# Mutating a nanobody against Arabidopsis FAD synthetase 1

The target is chloroplastic FAD synthetase 1 (RIBF1) from Arabidopsis thaliana, possibly just one domain of it. The site is made mostly of loops, with several helical residues and a little strand.

Target sequence: AEGLSPVAGGIVALGKFDALHIGHRELAIQAARIGTPYLLSFVGLAEVLGWKPRAPIVAKCDRKRVLSSWASYCGNIAPVEFEIEFASVRHLNPQQFVEKLSRELRVCGVVAGENYRFGYRASGDASELVRLCKDFGISAYIINSVMDKNQVSVNTEEEDSKSKERGQVSSTRVRHALAAGDVRYVTELLGRPHRVISRTRTQDLTSKRGRISLQTSSLLNLPPGNGVYKACSLIVGDKHPISCKVIVDTSNLYIETEEERFHNSDESQEFQLLGIEFG

Starting nanobody (VHH, 123 residues): ELQLVESGGGLVQAGGSLTVSCAASGFTFSYYAMGWSRQAPGKERELVATITSGGSTYYADTVKGRFTISRDNAKNTLYLQMNSLKPEDTAMYYCAAKPSYWGFDLSDDFDYWGQGTQVTVSG

All structures and binding outcomes here are computed predictions, with no affinity measurements behind them. Each trial mutates the best design so far, which I call the reference.

## Trial 1: Lys98→Arg

Binder Lys98 is in CDR3. Its contacts are unknown, since the starting design cannot be placed reliably on the target. Carrying Lys98→Arg, the nanobody is predicted to be a stronger binder, and it becomes the reference.

Arg98 has no consistent partner on the target, so contacts don't explain the gain. An effect on loop shape is possible.

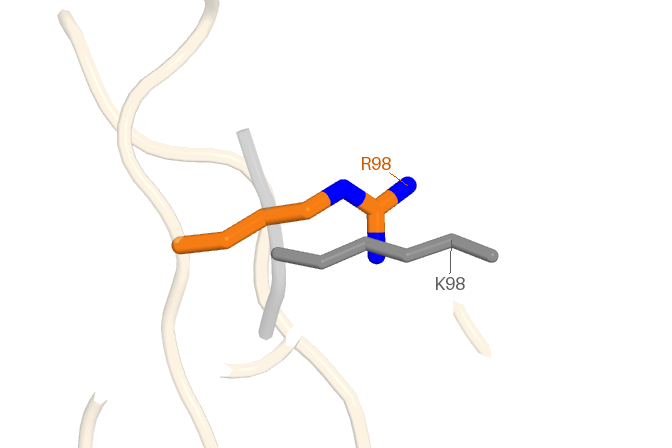
Lys98→Arg, with the old side chain gray and the new one orange; target residues, blue in close-ups, are too distant to appear here. Only one of the repeated predictions is pictured each time, with dashes for its possible hydrogen bonds; some don't hold up in repeat predictions, and the text doesn't count them.

## Trial 2: Trp102→Ile + Gly103→His + Phe110→Glu

In CDR3, Trp102 nestles among target residues including Phe42, Phe86, Val89, Phe97 and Phe118. The backbone of Gly103 hydrogen-bonds to target Lys16 and Arg117, and that of Phe110 to target Thr172. The computed verdict on this variant is severely detrimental, so the reference stays.

No reliable binding orientation remains. Isoleucine probably cannot fill an aromatic pocket as tryptophan does, though either accompanying mutation could also be responsible.

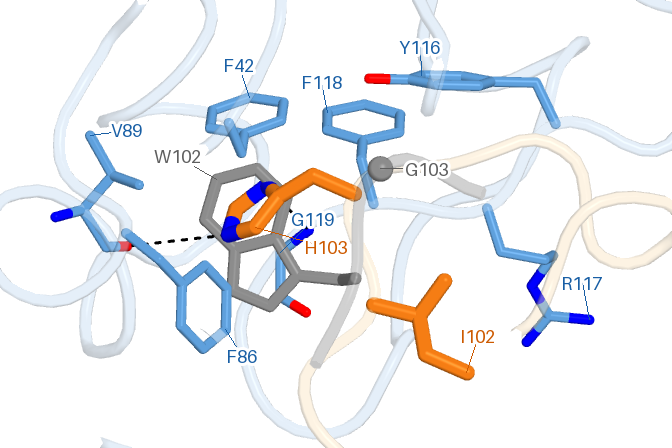
Trp102→Ile + Gly103→His, with target Phe42, Phe86, Val89, Arg117 and Phe118.

## Trial 3: Ser100→Phe + Asp105→Ser + Asp109→Gln

Also in CDR3, Ser100 grazes target Leu49, Asp105 rests against target Asn115, and Asp109 brushes target Lys16 and Thr172. Think of this set as a large downgrade to predicted binding. It is dropped.

The complex is too uncertain to show new contacts. Removing two negative charges near a site rich in basic residues may hurt, as may the added bulk.

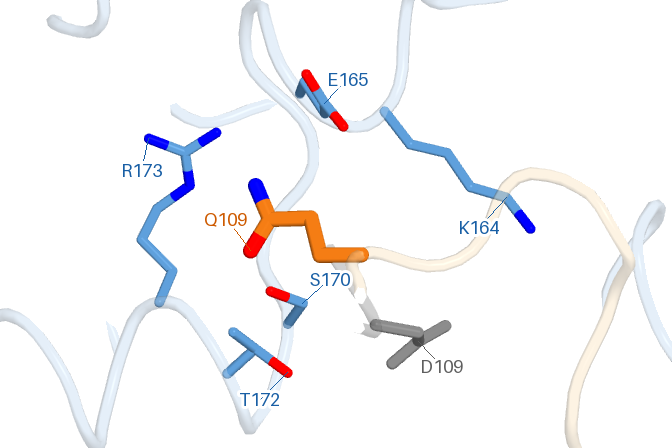
Asp109→Gln, with the old binder laid onto the new pose, near target Ser170, Thr172 and Arg173.

## Trial 4: Ser30→Asp + Thr50→Ala + Arg98→Lys + Asp108→Tyr

Ser30 (CDR1), Thr50 (CDR2) and Arg98 have no lasting target contacts. Asp108 (CDR3) touches target Ser170 and hydrogen-bonds to His24 and the Ser171 backbone, but lies near the target's like-charged Asp18. If the binder undergoes these mutations, its complex is expected to form more readily. All four are kept, undoing the first trial's mutation.

The binder shifts, leaving Tyr108 without a steady partner, while Asp30 grazes target Arg121 and Lys98 grazes target Thr172. Binder Tyr31 now meets target Leu49 and Trp51, and binder Tyr101 trades target Lys16 and Leu45 for Trp51. Reduced charge repulsion and new aromatic packing are both plausible reasons.

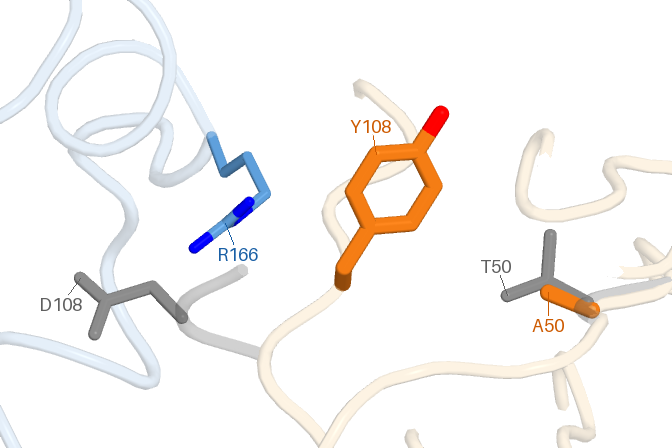
Asp108→Tyr + Thr50→Ala, with the old binder laid onto the new pose and target Arg166 shown.

## Trial 5: Tyr101→Leu + Phe104→Tyr

Tyr101 in CDR3 contacts target Leu49, Trp51, Phe86, Arg121 and Ala122, and hydrogen-bonds to the Arg121 backbone. Binder Phe104 leans on target Lys16. The pair leaves the nanobody a much weaker binder in the prediction, and is discarded.

The model no longer settles on a placement. Leucine lacks tyrosine's broad ring and hydroxyl, which may be the cause, but the hydroxyl added at 104 is not tested separately.

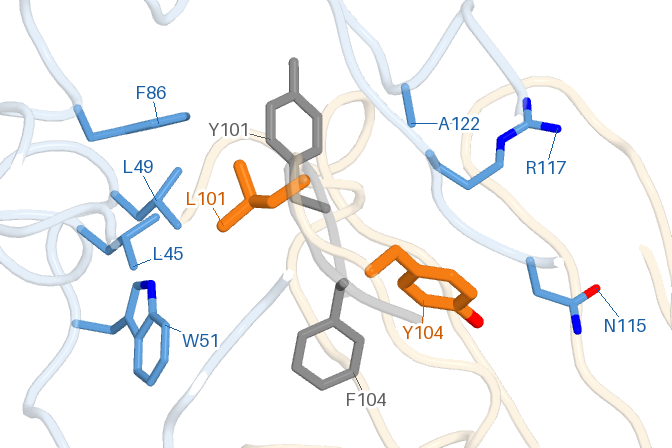
Tyr101→Leu + Phe104→Tyr, with target Leu49, Trp51, Phe86, Arg117 and Ala122.

## Trial 6: Gly35→Ser + Ser100→Tyr + Tyr108→Glu

Binder Gly35 (CDR1) and Tyr108 lack steady contacts, and Ser100 only skims target Trp51. Carrying these three mutations, the design is predicted to bind more strongly and becomes the reference.

The pose moves again. Glu108 meets target Ser170 and hydrogen-bonds to the Ser171 backbone, Tyr100 lies against target Ala122, and Ser35 finds no partner. Binder Thr52 gains contacts with target Arg117 and Ala122, although some CDR3 contacts go, including Tyr101's hydrogen bond. Glutamate's reach may suit this polar patch, but the credit cannot be divided.

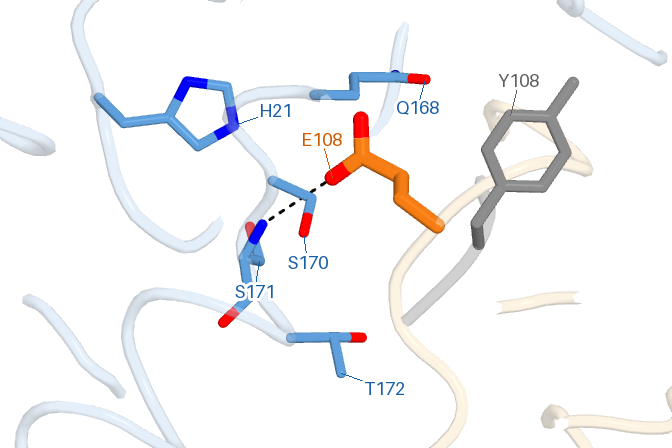
Tyr108→Glu, with the old binder laid onto the new pose, near target His21, Gln168, Ser170, Ser171 and Thr172.

## Trial 7: Tyr100→Leu

Binder Tyr100 rests on target Ala122. The computed verdict on leucine here is inconsequential, so tyrosine stays.

Leu100 lightly touches target Trp51 and Ala122. Binder Ser56 gains target Ser123, while binder Tyr32 loses Trp51. The ring at 100 seems to offer little net benefit.

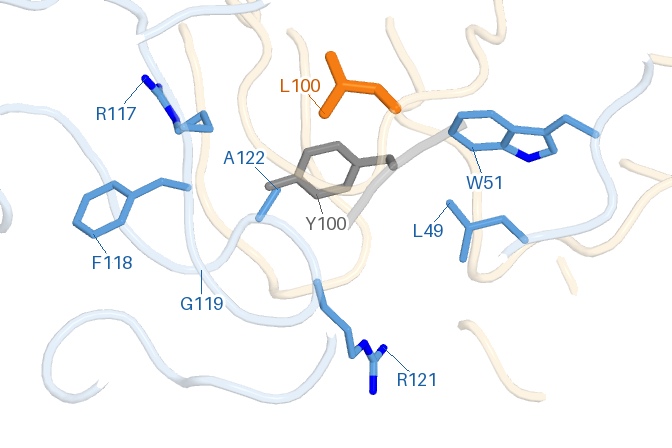
Tyr100→Leu, with target Leu49, Trp51, Arg121 and Ala122.

## Trial 8: Tyr100→Asp + Ser107→Thr + Asp109→Ser

Tyr100 still touches target Ala122, and Ser107 in CDR3 hydrogen-bonds to target Asn115 and Gln168. Binder Asp109, though near target Asp18, forms a salt bridge with Arg54 and contacts Ser171 and Thr172. Think of this combination as a major downgrade to modelled binding. The reference is unchanged.

No dependable pose emerges. The lost salt bridge is a reasonable suspect, since trial 3 also removes Asp109, but both trials change other residues too, including position 100.

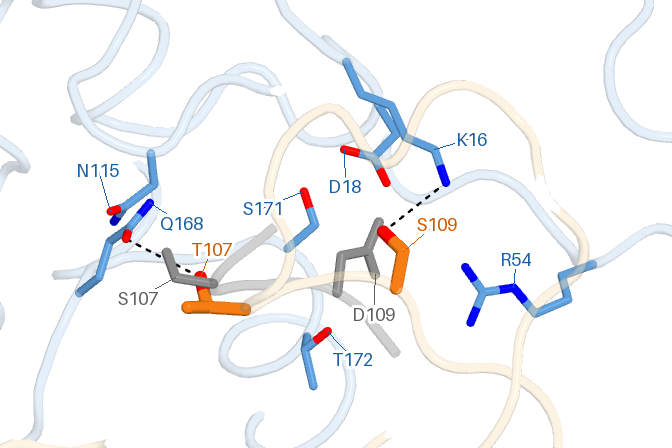
Asp109→Ser + Ser107→Thr, with target Asp18, Arg54, Asn115, Gln168 and Thr172.

## Trial 9: Gly54→Ser + Tyr100→Ser

Gly54 in CDR2 shares a backbone hydrogen bond with target Arg121, next to the Ala122 that binder Tyr100 touches. If the binder takes both serines, its complex is predicted to form far more readily. This is the new reference.

Ser54 keeps that bond, adds hydrogen bonds to the target backbone at Arg121 and Ala122, and fits against Arg121 and Ser123. Ser100 just reaches target Trp51. The new hydroxyl may secure this target loop, or a smaller residue at 100 may give the loop room.

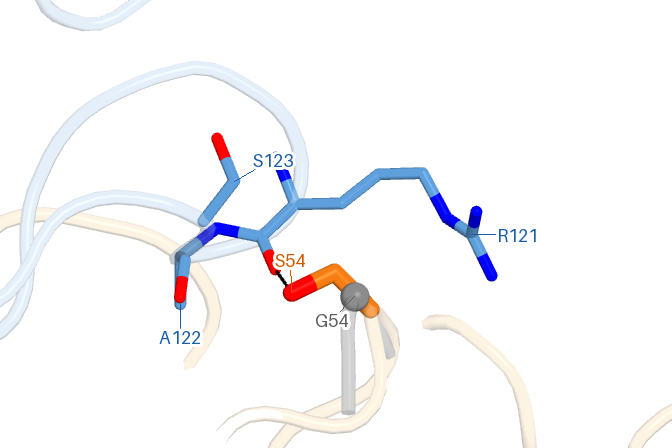
Gly54→Ser, with target Arg121, Ala122 and Ser123.

## Trial 10: Ser54→Gly + Leu106→Val

Ser54 holds the contacts just described. Leu106 in CDR3 pairs with the backbone of target Asn115 and lies against Arg117. These mutations leave the nanobody an about equally good binder by prediction, and are not adopted.

Val106 preserves both contacts, Gly54 keeps only its backbone bond, and binder Ser56 picks up target Ser123. Unless these changes mask a loss, Ser54 looks dispensable, which suggests that Tyr100→Ser matters in the previous gain.

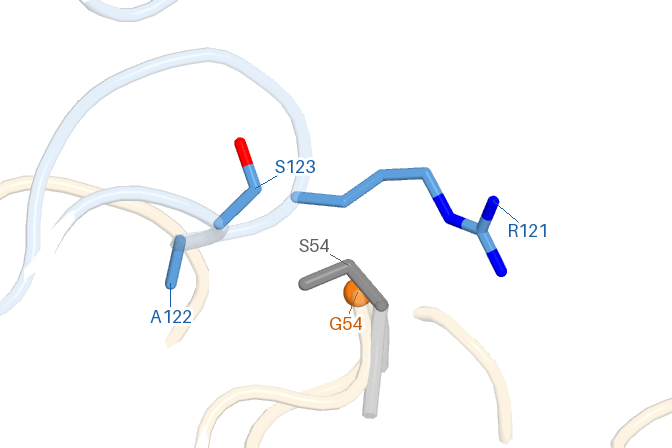
Ser54→Gly, with target Arg121, Ala122 and Ser123.

## Trial 11: Tyr58→Trp + Leu106→Ile

Tyr58 in CDR2 sits against target Asn115, while Leu106 engages target Asn115 and Arg117. Carrying both mutations, the binder is predicted to be much like the reference, which stays.

Trp58 hydrogen-bonds to Asn115, and Ile106 reproduces leucine's contacts, with small adjustments at binder Ser53 and Gly103. Position 106 probably tolerates similar side chains because its hydrogen bond uses the backbone.

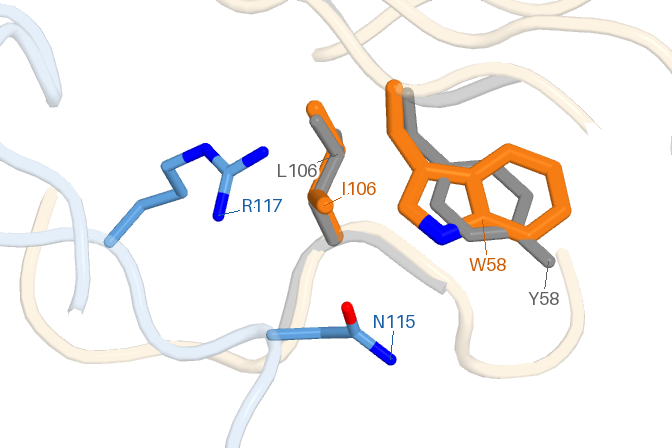
Leu106→Ile + Tyr58→Trp, with target Asn115 and Arg117.

## Trial 12: Gly103→Ile

Gly103 in CDR3 makes a backbone-to-backbone hydrogen bond with target Arg117. The predicted verdict is strongly detrimental, and glycine is retained.

Ile103 keeps the bond and adds packing against target Arg117 and Ala122. Some contacts appear elsewhere too, but binder Tyr31, Tyr32 and Thr52 lose their packing with target Leu49, Trp51 and Arg117, respectively. A branched side chain probably strains the loop or displaces its neighbours, so extra local contact need not help.

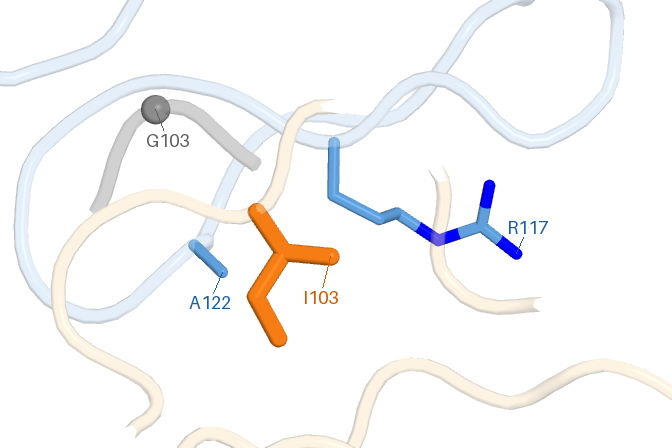
Gly103→Ile, with the old binder laid onto the new pose, beside target Arg117 and Ala122.

## Trial 13: Tyr58→Trp

Binder Tyr58, which contacts target Asn115, now changes alone. Think of this as a neutral mutation for predicted binding. It is not carried forward.

Trp58 keeps the packing and adds a hydrogen bond to Asn115. That bond may simply replace one with water, leaving either ring adequate.

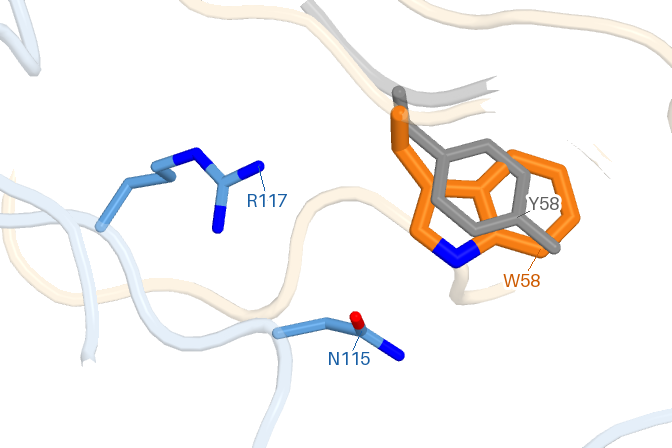
Tyr58→Trp, with target Asn115 and Arg117.

## Trial 14: Ser35→Gly

Ser35 in CDR1 has no regular target partner. If it reverts to glycine, the complex is expected to form about as readily, so the reference stands.

Gly35 has no partner either. Binder Trp113 gains target His176, while Trp102 loses target Tyr120 and Asp109 loses its hydrogen bond to target Ser170. These changes may offset each other.

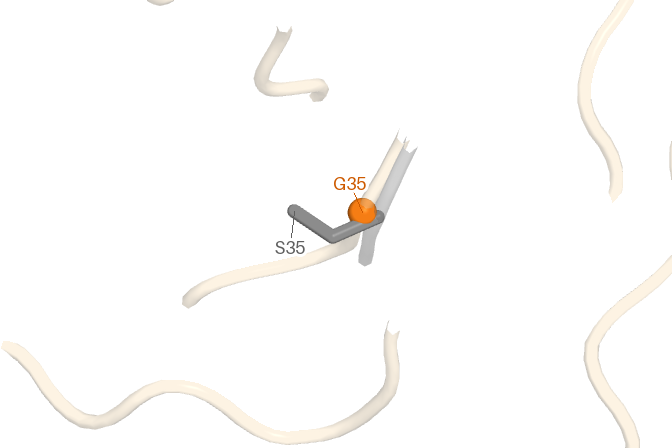
Ser35→Gly, with no target residue near enough to draw.

## What this target wants from a binder

The best design overall comes from trial 9: ELQLVESGGGLVQAGGSLTVSCAASGFTFDYYAMSWSRQAPGKERELVAAITSSGSTYYADTVKGRFTISRDNAKNTLYLQMNSLKPEDTAMYYCAAKPSYWGFDLSEDFDYWGQGTQVTVSG

It differs from the start by Ser30→Asp + Gly35→Ser + Thr50→Ala + Gly54→Ser + Asp108→Glu. Its predicted binding is far better, and its modelled interface is confident.

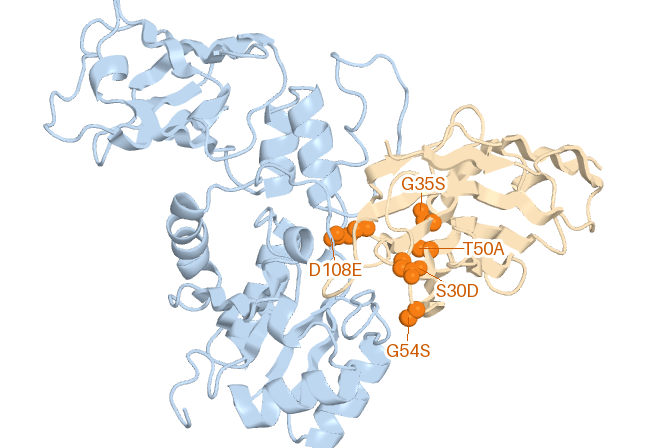
The final complex, with the target pale blue, the binder pale orange and side chains that differ from the start as orange spheres.

The predictions favor an interface led by CDR3 aromatics: Trp102 in the pocket lined by target Phe42, Phe86, Val89 and Phe97, and Tyr101 against target Leu49 and Trp51. Binder Gly103, Phe104 and Leu106 then pair with the target backbone at Arg117 and Asn115. Polar and acidic residues suit the following stretch, where Asp105 and Ser107 hydrogen-bond to target Gln168, Glu108 meets target Ser170, and Asp109 and Asp111 form salt bridges with target Arg173 and Arg54, respectively.

Around this core, CDR1's Tyr31 and Tyr32 cover target Trp51, and small polar CDR2 residues hydrogen-bond to target Arg117, Arg121 and Ala122. Serine appears preferable at binder position 100. There is latitude for glycine or serine at 35 and probably 54, tyrosine or tryptophan at 58, and leucine, valine or isoleucine at 106.

The clearest thing to avoid is bulk at binder position 103. The predictions also disfavor variants that replace the rings at 101 or 102 or remove the charge at 109, though that evidence comes only from combined mutations.